Target, high mobility group B protein 2 from the obscura subgroup (possibly one domain of it): MIHSRAINPYFVFLDQFRDNLKKRNIQNIKPTVVAKMCGQKWREMSKAQKSVYIKKAKENRDSRDSAGKFE

Starting antibody Fv: VH: EVQLVESGAEVKKPGASVKVSCKASGYTFKFSNLHWVRQAPGQRLEWMGWIIAIIGQTKYSQKFQDRVTITRDTSASTAYMELSSLRSEDTAIYYCARESWFFNLSSSDEFGYYLDYWGQGTLVTVSS VL: QSALTQPASVSGSPGQSITISCTGTSSDIGRYNFVSWFQQHPGKAPKLMLYDVSERPSGVSSRFSGSKSGNTASLTISGLQAEDEADYYCSSYTSDQGLVFGGGTKLTVL

The two are predicted to dock like this:
């Protein structure tokens, strides 16, 4: 299950990419390098592969918009 | 286009060591990981280990951990697998393969990984 | 390290559909959807045909499809063609051992 709260598909993927590195006990990589690694992976992904993150970002946006309804 | 080009075939005697290289192109080498998989004649694929290219950290299959060393040279976009104390049963084709991964939306919190690009394979023959 | 179970061989005629099974355990195929399938022609490196149970890499024909039920994953090839004759391997992710491969299935096209 994707745990990201981001409303941008790429940032949803970046949260998952960081979580993957942590779960695999991959440490001591500078945050800027992690971002570059993630960017390469994102650019290599097909539209179908990206659709998972597009869907999650939309769900997060819809949930945020509902929560702000009475403000 | 992503390519992995391995070094040429090797003939070795029992007790020797072999070092196979895998040169990558078409992507930023240090931003991906590489796996080594071997296949003896008529046998299944057998995972040997992997390396995290950016930091040089490795994990080895328990079967090979006492004899295998995986390294890389990021400036040359090349990974290496060295297998020592060779025996006749080490006669096999040795592949390098690039790691890719995908997070499934199912209820799993685990990341899987899969091997999307493979080298052409290096035949290592161990004979007396 | 456990291995995934595949039939040793399957066969079919051109135009037909065939299915190759890959059986693991509740700790791999039964737990995760991280099943891959590889095609290997004689003398060639394996080629990724499916990942994540049913996803096709770019350039792989829609004749190749995948599914899973319980501890068993399946590769289905529809509209069978002569060039589909090859060895097929499944693999699965495990959280503590990395990848594990099946024993392979030889597909013969009659």
């Amino acid at each position: 299950m994707i745990h990201s709260r981001a409303i941008n598909p790429y940032f949803v993927f970046l949260d998952q990419f960081r979580d993957n590195l942590k779960k695999r006990n991959i440490q001591n990589i500078k945050p800027t390098v992690v971002a570059k690694m993630c960017g390469q992976k994102w650019r290599e992904m097909s539209k179908a592969q990206k659709s998972v993150y597009i869907k999650k970002a939309k769900e997060n946006r819809d949930s945020r918009d509902s929560a702000g309804k009475f403000e | 286009e992503v390519q992995l080009v391995e070094s040429g075939a090797e003939v070795k005697k029992p007790g020797a060591s072999v070092k196979v290289s895998c040169k990558a192109s078409g992507y930023t080498f240090k931003f991906s990981n590489l796996h080594w998989v071997r296949q003896a004649p008529g046998q299944r694929l057998e995972w040997m280990g992997w390396i995290i290219a950016i930091i040089g950290q490795t994990k080895y299959s328990q079967k090979f951990q006492d004899r295998v060393t995986i390294t890389r040279d990021t400036s040359a976009s090349t990974a290496y697998m060295e297998l020592s104390s060779l025996r006749s049963e080490d006669t096999a084709i040795y592949y390098c393969a690039r790691e890719s991964w995908f997070f499934n939306l199912s209820s799993s919190d685990e990341f899987g990984y899969y091997l999307d690009y493979w080298g052409q394979g290096t035949l290592v023959t161990v004979s007396s | 390290q456990s291995a995934l179970t595949q039939p040793a061989s399957v066969s079919g005629s051109p135009g037909q559909s065939i299915t190759i099974s890959c059986t693991g355990t509740s700790s791999d195929i039964g737990r995760y959807n991280f099943v891959s399938w590889f095609q290997q022609h004689p003398g060639k490196a394996p080629k990724l045909m499916l990942y994540d149970v049913s996803e096709r890499p770019s350039g792989v024909s829609s004749r190749f499809s995948g599914s899973k039920s319980g501890n068993t994953a399946s590769l289905t090839i529809s509209g069978l063609q002569a060039e589909d004759e090859a060895d097929y391997y499944c693999s699965s992710y495990t959280s503590d051992q990395g990848l594990v491969f099946g024993g392979g299935t030889k597909l013969t096209v009659l």

The site was mostly helical, running from target Phe13 to Tyr53 and including the loop around Ile26, with further contacts at the N-terminus. The heavy-chain CDRs supplied nearly all the starting contacts. Numbering is sequential along each chain. All structures and effects here are model predictions, and none was measured experimentally.

The first variant was heavy-chain F31Y+F103W+F111W. Phe31 had rested on target Lys36, Met37 and Gln40, Phe103 on Ile2 and Gln16, and Phe111 on Asn20. The modelled interface was about as stable as before. Tyr31 lost Gln40, Trp103 lost Ile2 and Trp111 added Arg24, so the larger aromatics apparently just traded contacts.

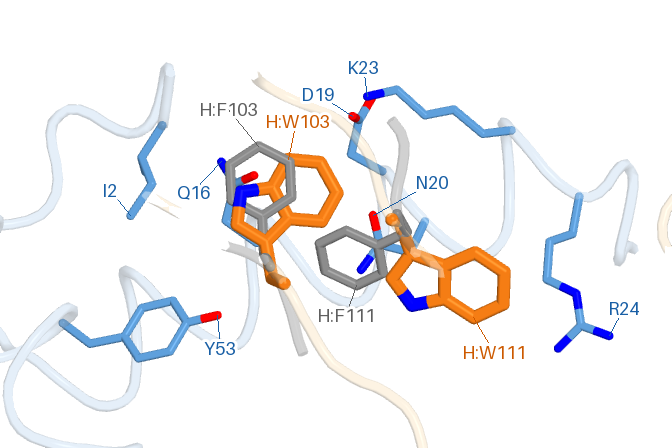
Heavy-chain F103W+F111W near target Gln16, Asn20 and Arg24, with old side chains gray, new ones orange and target residues blue. The close-ups each come from a single predicted structure, whose polar contacts are dashed; the discussion ignores those that don't recur across predictions.

Heavy-chain S107L replaced a serine that grazed target Met1. Predicted contact persisted at about the same strength. The pose shifted, Leu107 made a backbone hydrogen bond with Met1, and heavy-chain Phe111 reached target Phe13 and Phe17.

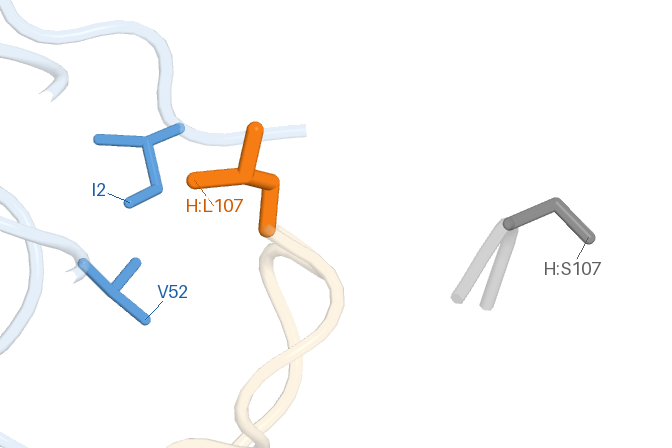
Heavy-chain S107L near target Ile2 and Val52, with the old binder overlaid on the new pose.

Heavy-chain S107D put an acid at the same position. This variant was predicted to bind about as well as the parent sequence. Asp107 made the same backbone bond as leucine, suggesting that the side chain mattered little here.

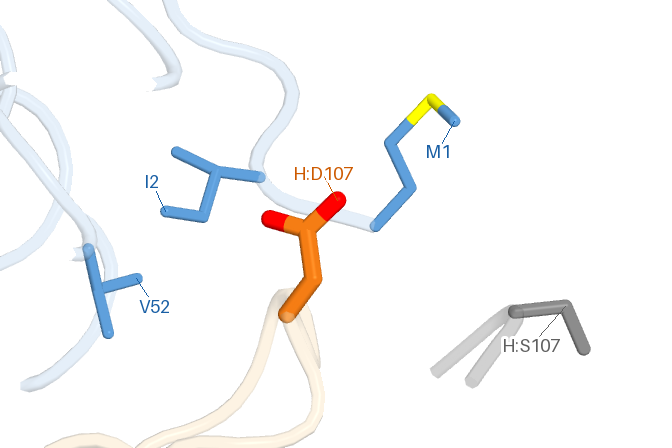
Heavy-chain S107D near target Met1, Ile2 and Val52, with the old binder overlaid on the new pose.

In heavy-chain I54F+R98A+S107F, Ile54 had lain against target Ile29, while Arg98 and Ser107 only brushed Glu44 and Met1. The computed interface was about equally stable. In a shifted pose, Phe54 met target Lys36, Met37 and Gln40, and Phe107 met Ala48. Heavy-chain Ile52 lost target Ile26, so gains and losses may have cancelled.

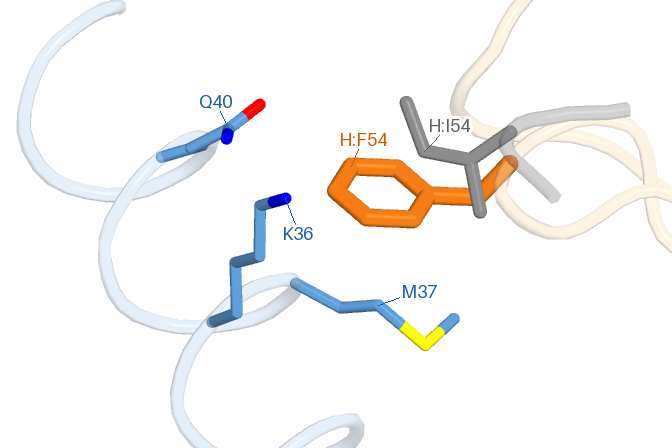
Heavy-chain I54F beside target Lys36, Met37 and Gln40, with the old binder overlaid on the new pose.

Next came heavy-chain I54V+I55N+S106G. Both isoleucines had touched target Ile29, and Ser106 had skimmed Met1. Contact was predicted to strengthen, and this became the parent sequence. Val54 kept Ile29 and added Met37, while Asn55 and heavy-chain Gln57 hydrogen-bonded to the backbone of target Gln27. Amide side chains suit exposed loop backbone, which could explain the gain, though no mutation was isolated.

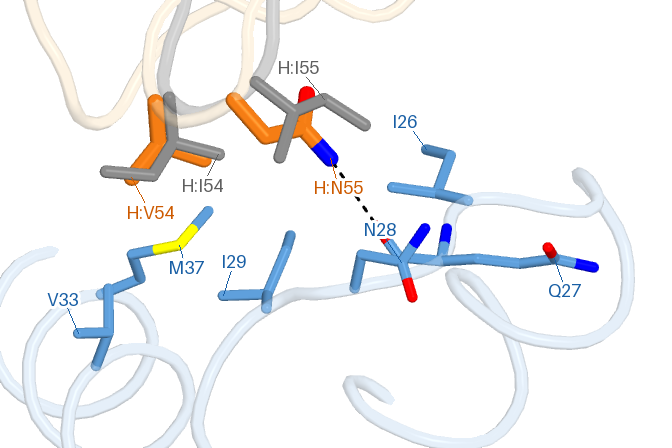
Heavy-chain I54V+I55N beside target Gln27, Ile29 and Met37.

Heavy-chain F31R+S32Y+S107K removed the ring lying on target Lys36, Met37 and Gln40, along with serines that grazed Lys41 and Met1. The variant was predicted to bind far worse and could not be placed reliably. Trading that ring for a positive charge near target lysines may have contributed.

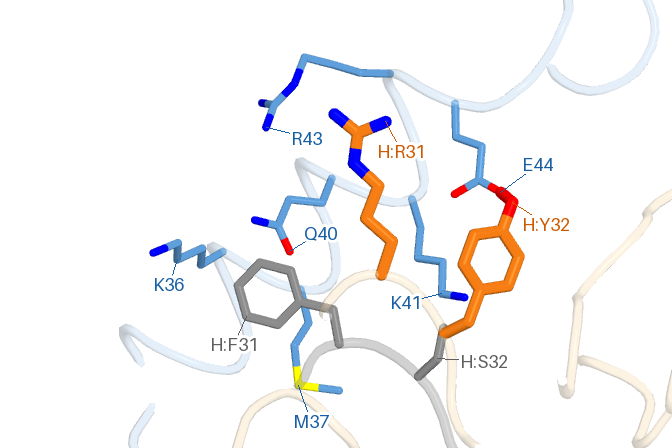
Heavy-chain F31R+S32Y near target Lys36, Met37, Gln40 and Lys41.

Heavy-chain G106A changed a residue with no consistent target contact. The modelled interface was about as stable as before. Ala106 also stayed clear of the target, and contacts elsewhere shuffled without net benefit.

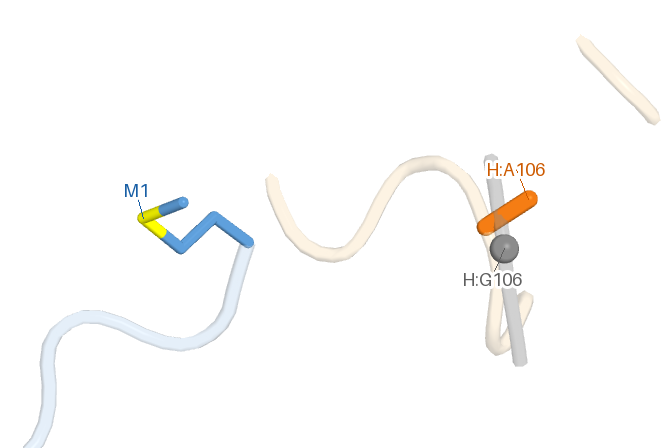
Heavy-chain G106A near target Met1.

Heavy-chain G106S+F111S was then paired with light-chain F34Y. Of the old residues, only Phe111 had steadily engaged the target, at Gln16, Phe17 and Asn20. Predicted contact weakened, and no dependable pose emerged. Losing the Phe111 ring was the likeliest cause, though it was not tested alone.

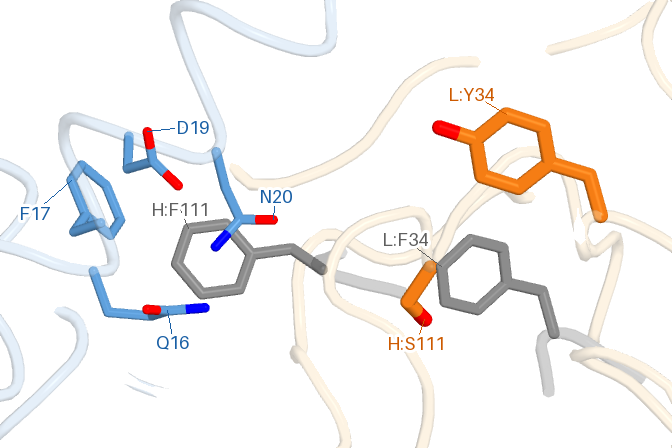
Heavy-chain F111S and light-chain F34Y, with target Gln16, Phe17 and Asn20.

Heavy-chain W101T+F103L+F111V removed aromatics from CDR-H3. Trp101 had covered target Phe17 and Leu21, Phe103 had met Phe13, Gln16 and Tyr53, and Phe111 had met Gln16, Phe17 and Asn20. The variant was predicted to bind about as well. Thr101 made only glancing contact, but Leu103 found target Met45 and Val111 found Lys23 and Arg24. Nonpolar repacking may have compensated for the rings.

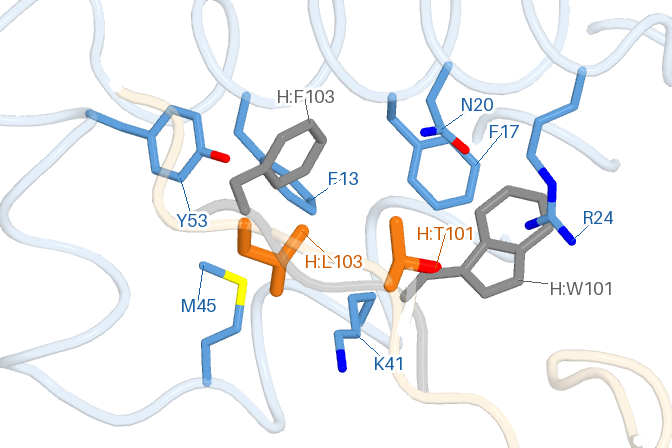
Heavy-chain W101T+F103L near target Phe13, Phe17, Met45 and Tyr53.

In heavy-chain E99R+S108T+D109S, Glu99 had formed a salt bridge with target Arg24 and Ser108 had brushed Met1. Asp109 had contacted Met1, His3 and Lys23. The interface was predicted to be far less stable, with no trustworthy pose. Facing Arg24 with another arginine plausibly turned attraction into repulsion, although the other mutations may have shared the blame.

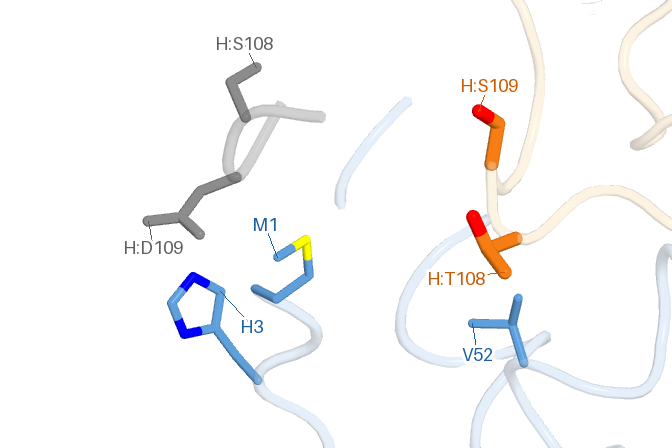
Heavy-chain S108T+D109S near target Met1, His3 and Val52, with the variant overlaid on the earlier pose.

Heavy-chain K30A+V54I+F111S altered a lysine with no steady contact, the valine on target Ile29 and Met37, and the ring on Gln16, Phe17 and Asn20. Contact was predicted to weaken. The pose moved and Ile54 added target Val33, but Ser111 touched only Arg24, again implicating position 111.

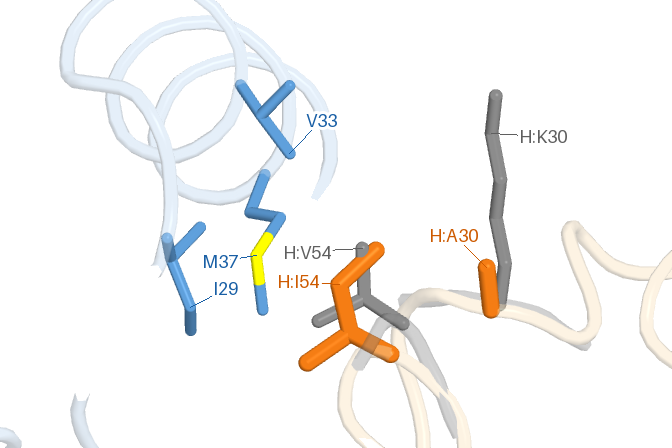
Heavy-chain K30A+V54I, with target Ile29, Val33 and Met37.

Heavy-chain F31L+F102Y+F111S changed the rings on target Lys36, Met37 and Gln40, on Met45 and Gln49, and on Gln16, Phe17 and Asn20, respectively. The variant was predicted to bind worse. Tyr102 and Ser111 hydrogen-bonded to target Gln49 and Asn20, but their Met45 and Phe17 contacts disappeared, and Leu31 lost Lys36. Exposed hydrogen bonds probably could not repay the lost packing.

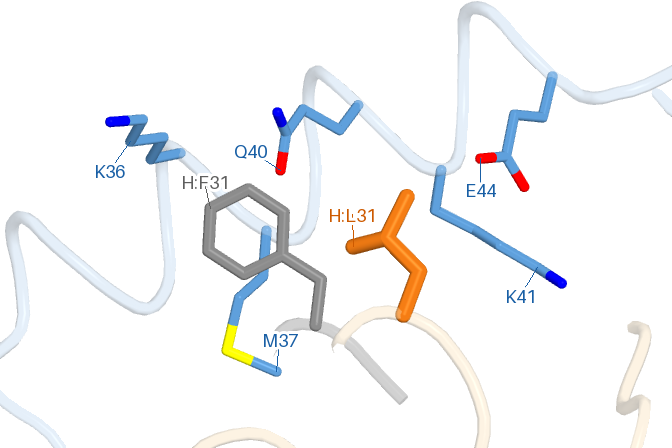
Heavy-chain F31L beside target Lys36, Met37 and Gln40.

Heavy-chain G106L put bulk where glycine had made no steady contact. Computed interface stability was about unchanged. Leu106 did not engage the target either, so the position seemed tolerant.

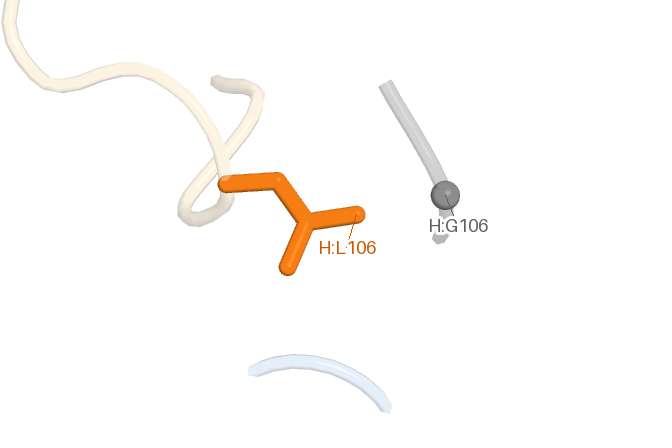
Heavy-chain G106L, with the old binder overlaid on the new pose and no target residue close enough to draw.

Heavy-chain F111R alone replaced the ring on target Gln16, Phe17 and Asn20. Predicted contact weakened. Arg111 left that patch for target Lys23 and Arg24, hydrogen-bonding to the Lys23 backbone. Together with the serine and valine variants, this suggested that the position preferred a hydrophobic side chain.

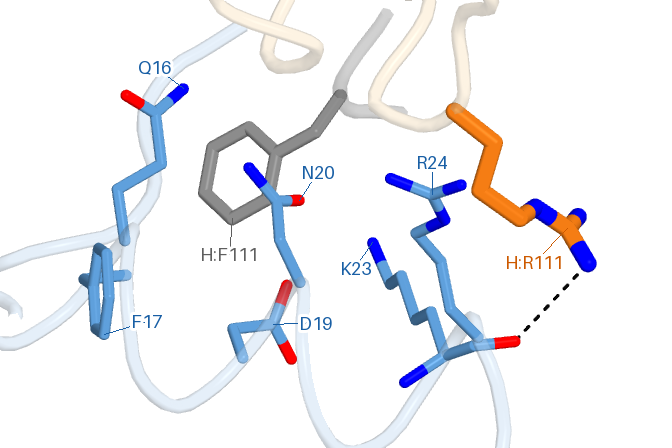
Heavy-chain F111R near target Phe17, Asn20, Lys23 and Arg24.

Heavy-chain I52L reshaped the side chain against target Ile26. The variant was predicted to bind better and became the parent sequence. Leu52 still touched Ile26, and heavy-chain Phe102 lost target Met45, so the contacts did not explain the gain. Leucine may simply have fitted more comfortably.

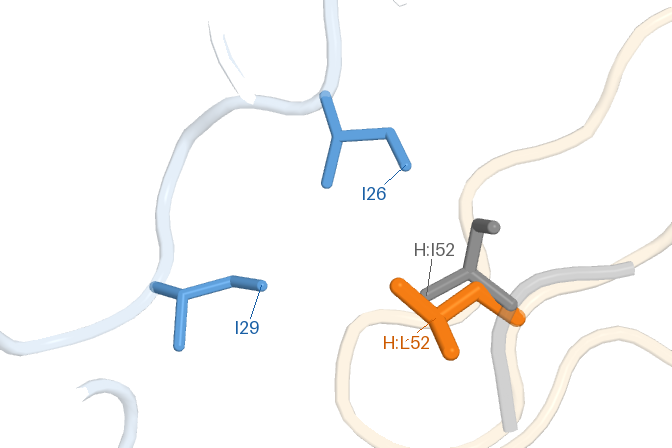
Heavy-chain I52L beside target Ile26 and Ile29.

Heavy-chain K30A+D109G was combined with light-chain S95R. Lys30 and Ser95 had no steady contacts, and Asp109 by then only skimmed target Gln16 and Lys23. The modelled interface was more stable, and the mutations were kept. The Gly109 backbone hydrogen-bonded to Gln16, Arg95 lay against Lys23, and heavy-chain Phe111 added target Phe13. Glycine may have let the loop settle closer, but the individual contributions were not separated.

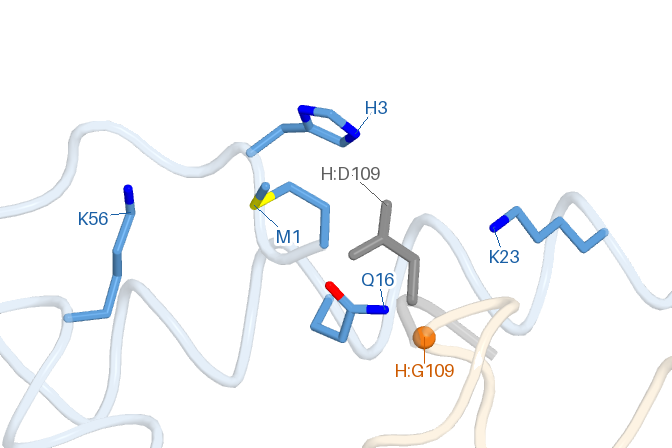
Heavy-chain D109G near target Gln16 and Lys23.

That variant was the best overall, carrying heavy-chain K30A+I52L+I54V+I55N+S106G+D109G and light-chain S95R. It was predicted to bind far better than the start, with moderate confidence in its interface.

Final sequence: VH: EVQLVESGAEVKKPGASVKVSCKASGYTFAFSNLHWVRQAPGQRLEWMGWILAVNGQTKYSQKFQDRVTITRDTSASTAYMELSSLRSEDTAIYYCARESWFFNLGSSGEFGYYLDYWGQGTLVTVSS VL: QSALTQPASVSGSPGQSITISCTGTSSDIGRYNFVSWFQQHPGKAPKLMLYDVSERPSGVSSRFSGSKSGNTASLTISGLQAEDEADYYCSSYTRDQGLVFGGGTKLTVL

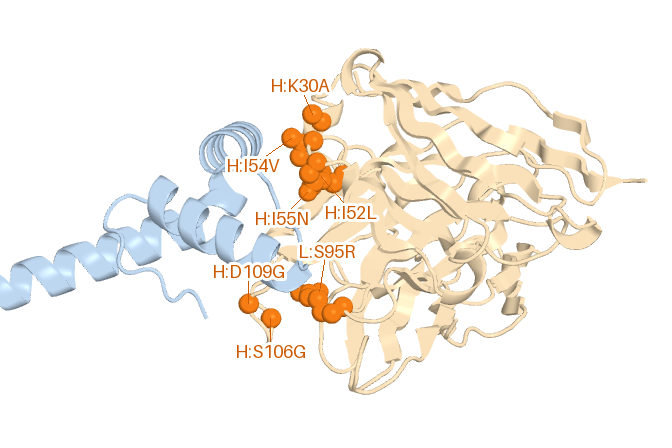
The final complex, with the target pale blue, the binder pale orange and mutated side chains as orange spheres.

For this target, the predictions favored a hydrophobic residue at heavy-chain 111, with phenylalanine covering target Phe13, Gln16, Phe17 and Asn20. In CDR-H2, they favored leucine at 52 against target Ile26, and valine at 54 against Ile29 together with asparagine at 55 on the Gln27 backbone. Less directly, they supported keeping an aromatic at heavy-chain 31 over target Met37 and an acid at 99 facing Arg24. Heavy-chain Gly109 and light-chain Arg95 were favored only as part of a combination, and single mutations at heavy-chain 106 and 107 made little difference. The predictions argued against serine or arginine at heavy-chain 111 and, more tentatively, against arginine at 31 or 99, where the target already carries positive charge.